Biochemist: The target is Protein D3 from Bilateria, possibly a single domain of it: MDTAGIIPDIIDVKPASKATITYPSGAQVTLGNELTPTQVKDIPTVEFEAEAGSLYTLLLVDPDAPSRADPKLRELLHWLVINIPGNKVSEGQTIAEYIGAGPREGTGLHRYVFLVFKQNDKITTEKFVSKTSRTGRTNVKARDYIQKYSFGGPVAGNFFQAQFDDYVNTLLETVK

The starting design is an 80-residue minibinder: QTPEEKFAKFLRIAKDLAAESYEFAYEKSGSEEEAIKALKKQIEAFLIENPQYREAFEKVKEEAVEEYIREAKERLRRRQ

A model of the two together, with the target as the first chain:
Amino acid sequence: MDTAGIIPDIIDVKPASKATITYPSGAQVTLGNELTPTQVKDIPTVEFEAEAGSLYTLLLVDPDAPSRADPKLRELLHWLVINIPGNKVSEGQTIAEYIGAGPREGTGLHRYVFLVFKQNDKITTEKFVSKTSRTGRTNVKARDYIQKYSFGGPVAGNFFQAQFDDYVNTLLETVK
Amino acid sequence: QTPEEKFAKFLRIAKDLAAESYEFAYEKSGSEEEAIKALKKQIEAFLIENPQYREAFEKVKEEAVEEYIREAKERLRRRQ
């Protein structure tokens, strides 16, 4: 996390633990490994240590849109699930539907960063963003959620890097 | 996969990225000057990631920038 520039690009505090993230393709996220957009096109399983009775927020962002050299859309929101009971991500409320990695051809490697936060209270003030929409996904900041909801540091995190593959062409056809 | 075909593809992608940067900056600022700056910065960022095309791009730079600006303005008109 530190040596990849995620601190301070996205967050100020190192995640307390590593989230276990496994894709249906069989790919696993291992702290900065390169995966392909094809390998990560479908919603992954995300496992982390959670306190029974607590609610959690899961966030996936790309800080390198449109490229790491000029990341003027930092951060691009790929997935947001709130009010996750314990570690049961599928029982949470999806605010931003999952969109897999979509790095544009020739823009190099983008980081895709998973962050899990413990909530203080149930969250009711977020607006839904569908998987076909870019509106509401650009210039999203993890720090803004931390401030808005008074989160502590992330309880878990992980990340992978990806560059263009042919699946991105399909993805770009579906997101306006 | 000739060098000419690869460079033509580079130019098409550069055009798309540059036009998007113009649009985004114009929507935020209302300023054509700021939009042009953003467009040029995006081109440089793309060349940093694709240094093999820097020399070839320099030969067509002025013409390409004018084309990318026209593309961006056309896209903005279509959104109205």

How does it sit on the target?

Structural biologist: It has no reliably predicted position. All the structures and binding effects here come from computed models of the complex, not from measurements.

Biochemist: Each step changes the best design so far. Is Q42M, in the binder's second helix, expected to raise or lower affinity?

Structural biologist: It is expected to raise it greatly, and the change is kept. The binder now has a definite position, with its Met42 against the target's Pro66. A flexible, nonpolar methionine probably suits the proline ring better than glutamine's polar amide does.

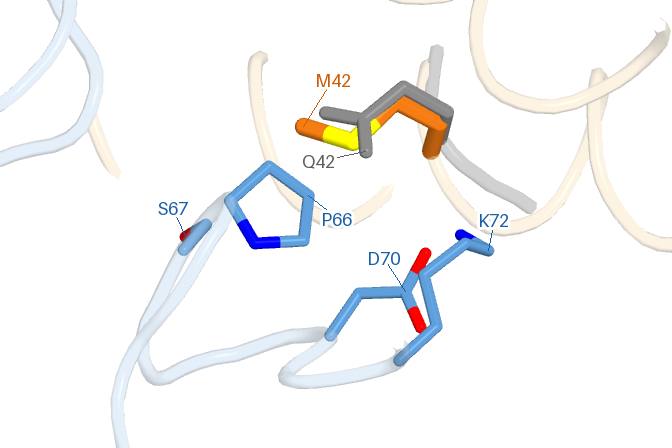
Q42M, with the old side chain in gray, the new one in orange, and target residues Pro66, Ser67, Asp70 and Lys72 in blue. The close-ups each come from a single predicted structure, whose polar contacts are dashed; the text follows the consensus of the predictions, so the two can differ.

Biochemist: Does F24L, in the first helix, enhance binding?

Structural biologist: No, predicted binding is about the same, so the binder keeps Phe24. Its ring lies against the target's Lys72 and Leu73, whereas leucine reaches only Leu73. A new hydrogen bond from the backbone of binder Ala38 to target Lys72 may offset that loss.

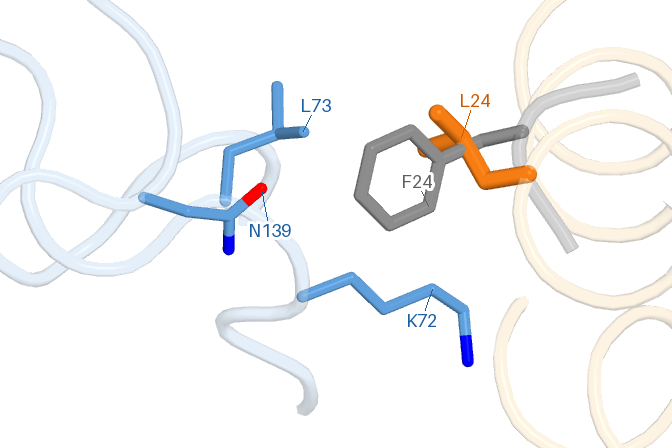
F24L with target residues Lys72, Leu73 and Asn139.

Biochemist: In the model, does F46P, in the second helix, tighten or loosen the complex?

Structural biologist: It loosens the modelled complex severely. Binder Phe46 rests on target Gly106, and with proline the binder can't be placed with confidence. Proline lacks the backbone NH that a helix uses for hydrogen bonding, so it may distort the helix as well as remove the ring.

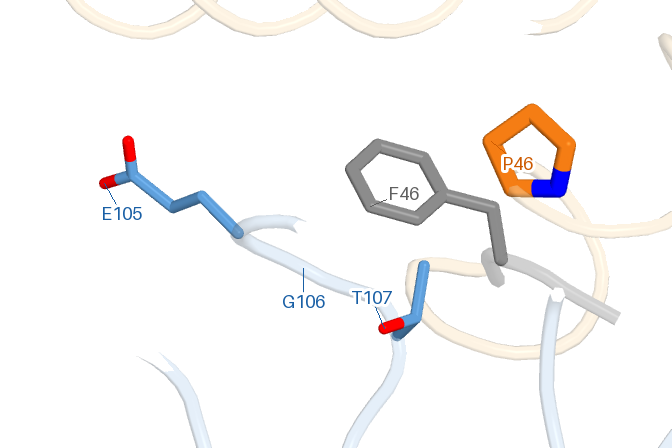
F46P with target residues Glu105, Gly106 and Thr107.

Biochemist: Is F24D expected to enhance or reduce affinity?

Structural biologist: It is expected to reduce it. The packing on target Lys72 and Leu73 disappears, and aspartate finds no lasting contact in its place. Since leucine is tolerated, the position seems to need nonpolar bulk, which a short acid lacks.

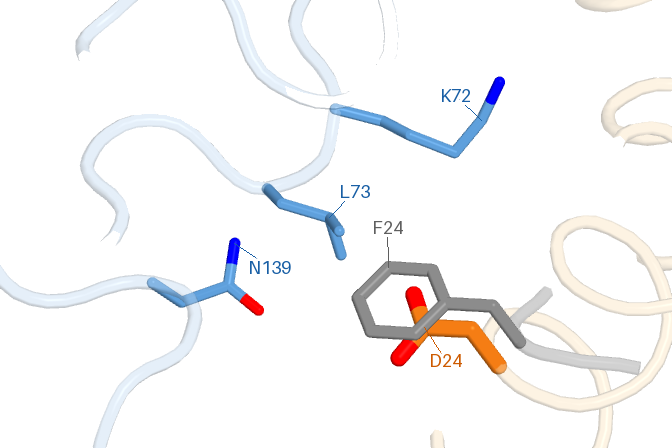
F24D with target residues Lys72, Leu73 and Asn139.

Biochemist: Does N50E, in a binder loop, improve binding?

Structural biologist: No, predicted binding falls sharply. Binder Asn50 hydrogen-bonds to the backbone of target Gly106, while the glutamate variant has no dependable placement. An amide can donate a hydrogen bond and the longer, charged glutamate cannot, which may be the difference.

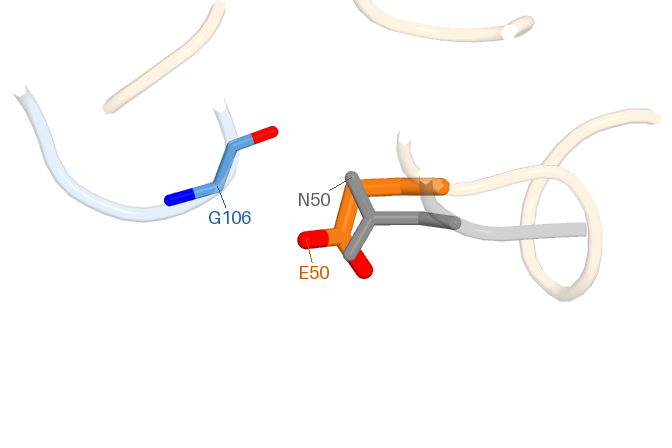
N50E with target residue Gly106.

Biochemist: Does K41L, in the second helix, tighten or loosen the modelled complex?

Structural biologist: It loosens it in the model. Binder Lys41 lies against target Asp70; with leucine, the binder sits differently and this position meets target Asn139 instead. A positive side chain near the aspartate may help set the binder's orientation.

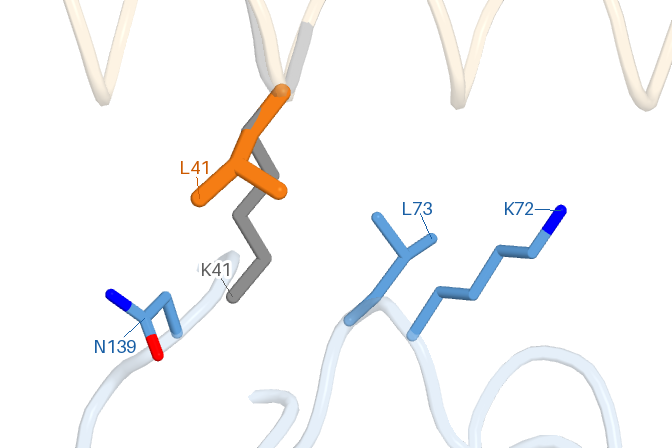
K41L, with the old binder laid onto the new pose, beside target residues Lys72, Leu73 and Asn139.

Biochemist: Is E49H, further along that helix, expected to strengthen or weaken binding?

Structural biologist: It is expected to weaken it. Binder Glu49 packs against target Thr107 and Gly108. Histidine keeps that packing and adds a hydrogen bond to the Thr107 backbone, while the backbone of binder Ala38 bonds to target Lys72. These contacts don't explain the decline.

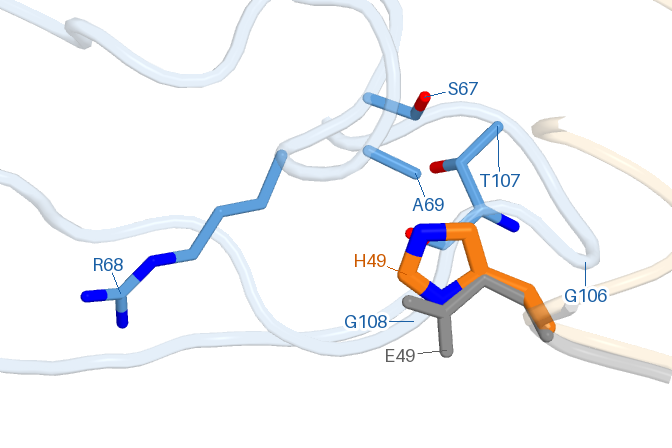
E49H with target residues Ser67, Arg68, Ala69, Gly106, Thr107 and Gly108.

Biochemist: Does A45W, also in the second helix, enhance binding?

Structural biologist: No, it greatly reduces predicted binding. Binder Ala45 sits against target Ala69 and Asp70, and with tryptophan no clear arrangement emerges. The likely reason is that a space suited to a methyl group cannot take an indole ring.

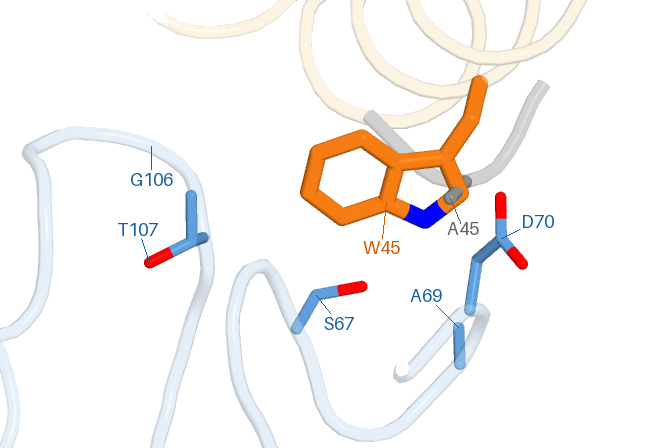
A45W with target residues Ser67, Ala69, Asp70, Gly106 and Thr107.

Biochemist: Is the computed complex tighter or looser with M42H?

Structural biologist: The computed complex is looser, so the binder keeps Met42. Histidine still touches target Pro66 and adds a hydrogen bond to target Asp70. With both glutamine and histidine behind methionine, I infer that a pliable, nonpolar fit matters more here than hydrogen bonding.

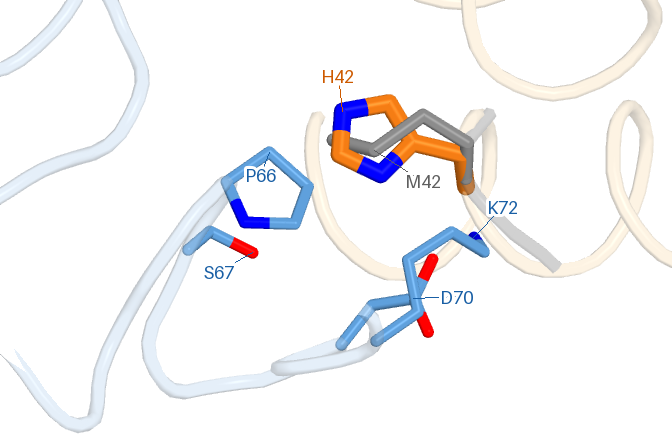
M42H with target residues Pro66, Ser67, Asp70 and Lys72.

Biochemist: Is S21D, in the first helix, expected to raise or lower affinity?

Structural biologist: It is expected to lower it a great deal. Binder Ser21 both touches and hydrogen-bonds to target Lys72, and with aspartate the binder's position becomes uncertain. An acid beside a lysine looks attractive, but the spot apparently prefers a small, neutral hydroxyl.

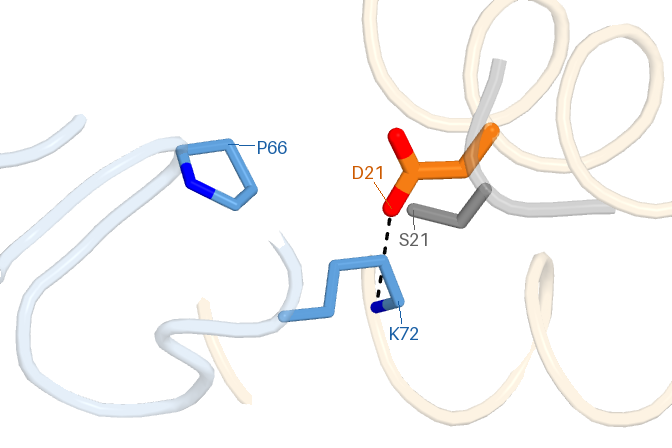
S21D with target residues Pro66 and Lys72.

Biochemist: Does the F24Y variant bind better?

Structural biologist: Yes, predicted binding improves, and this becomes the best design so far. Binder Tyr24 keeps phenylalanine's packing on target Lys72 and Leu73 and adds a hydrogen bond to target Asn139. Binder Ile48 also comes against target Ala69. The benefit plausibly comes from gaining a hydroxyl without giving up the ring.

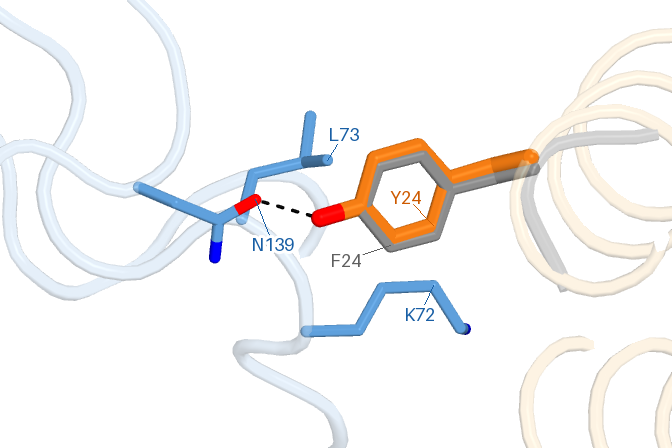
F24Y with target residues Lys72, Leu73 and Asn139.

Biochemist: On that design, does S21W tighten or loosen the complex?

Structural biologist: It loosens the modelled complex drastically. Serine's hydrogen bond and packing with target Lys72 give way to a binder with no convincing placement. Tryptophan is probably too large for so close an approach.

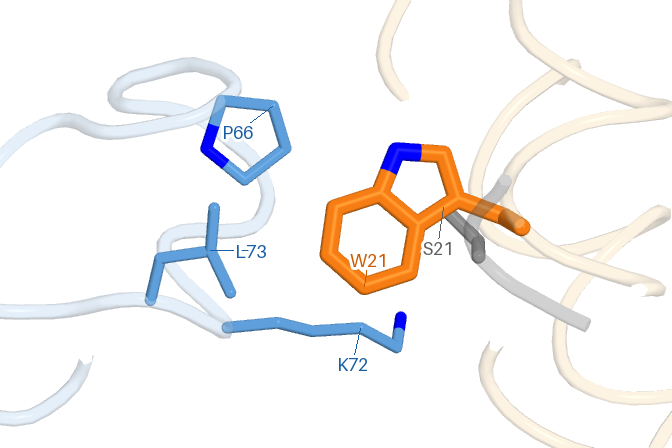
S21W with target residues Pro66, Lys72 and Leu73.

Biochemist: Is Y24G expected to enhance or reduce affinity?

Structural biologist: It is expected to reduce it steeply. Glycine holds none of tyrosine's contacts with target Lys72, Leu73 and Asn139, and binder Ser21 loses its hydrogen bond to that lysine. The backbone of binder Ala38 bonds to the lysine instead, and binder Lys41 forms a salt bridge with target Asp70, but these seem poor compensation. Glycine may also destabilize the helix.

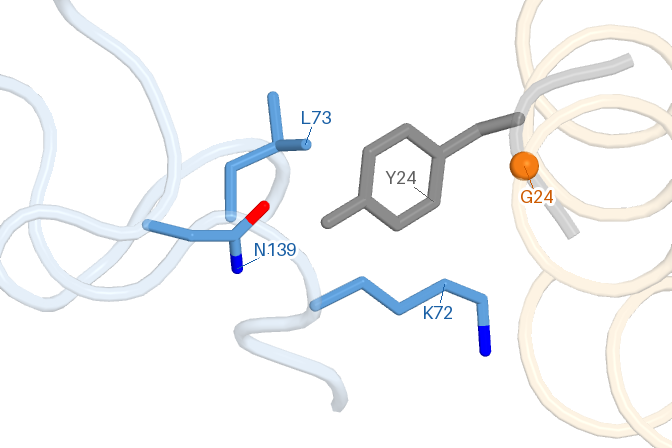
Y24G with target residues Lys72, Leu73 and Asn139.

Biochemist: Does F46L enhance binding?

Structural biologist: Yes, predicted binding is much stronger, and the change is carried forward. Where phenylalanine touches only target Gly106, binder Leu46 reaches target Thr107 too, although binder Lys41 no longer packs against target Asp70. The branched side chain may fit this target loop better than a flat ring, and unlike proline it is comfortable in a helix.

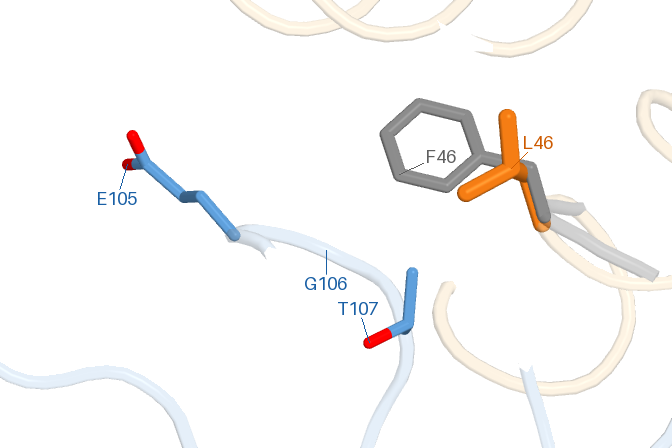
F46L with target residues Glu105, Gly106 and Thr107.

Biochemist: With Tyr24 and Leu46 now in the binder, does S21D tighten or loosen the complex?

Structural biologist: It loosens the modelled complex, so serine stays. Binder Asp21 still lies against target Lys72, with a salt bridge replacing serine's hydrogen bond, but it also comes close to the negative charge of target Asp70. The backbone of binder Met42 loses its hydrogen bond to that same residue. The repulsion and the lost bond probably outweigh the salt bridge.

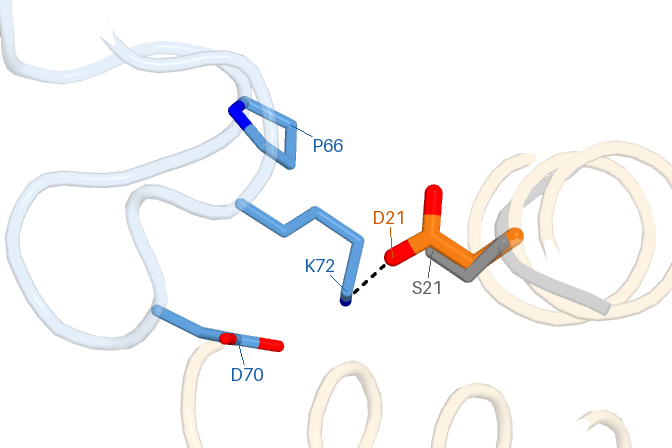
S21D with target residues Pro66, Asp70 and Lys72.

Biochemist: Is K41Y expected to strengthen or weaken binding?

Structural biologist: It is expected to weaken it greatly. Binder Lys41 now only grazes target Asp70, yet with tyrosine the binder can't be reliably positioned. So faint a contact doesn't explain so large an effect. Leucine and tyrosine both remove a positive charge, which may contribute.

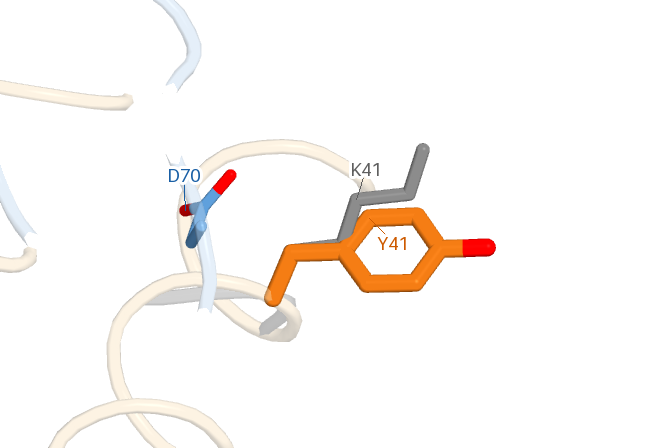
K41Y, with the variant laid onto the earlier design's pose, beside target residue Asp70.

Biochemist: Which design is best overall?

Structural biologist: The one carrying Q42M, F24Y and F46L. It has a confidently modelled interface and is predicted to bind far better than the start.

Its sequence is: QTPEEKFAKFLRIAKDLAAESYEYAYEKSGSEEEAIKALKKMIEALLIENPQYREAFEKVKEEAVEEYIREAKERLRRRQ

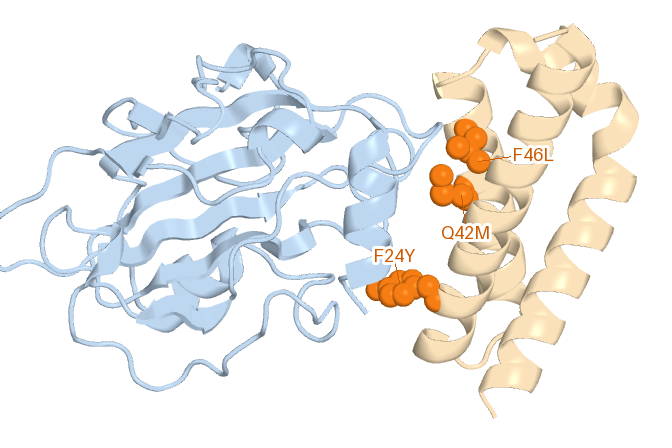
The whole final complex, with the target in pale blue, the binder in pale orange, and the side chains that differ from the start as orange spheres.

Biochemist: So what does this target want from a binder?

Structural biologist: The predictions favor two helices laid against the target's loops. On the binder's first helix, they favor a small hydroxyl at position 21 for target Lys72, and a ring with a polar tip at 24, covering target Leu73 and bonding to target Asn139. Binder Asp16 and Glu20 form salt bridges with target Arg104, and binder Lys9 with target Glu105, while binder Leu17 and Ile13 pack against that arginine and glutamate respectively. No step tests that patch.

On the second helix, they favor a flexible, nonpolar methionine at 42 for target Pro66, a small alanine at 45 for target Ala69 and Asp70, and leucine at 46 for target Gly106 and Thr107. Binder Ile48 adds packing on target Ala69. The binder's Lys41 and Glu49 outrank the replacements tried, as does its Asn50, which bonds to the backbone of target Gly106.

The predictions disfavor bulk at binder positions 21 and 45, an acid at 21, 24 or 50, glycine at 24, proline at 46, glutamine or histidine at 42, histidine at 49, and leucine or tyrosine at 41. An added hydrogen bond or salt bridge is no guarantee of better predicted binding; the side chain also has to suit the shape and charge of its surroundings.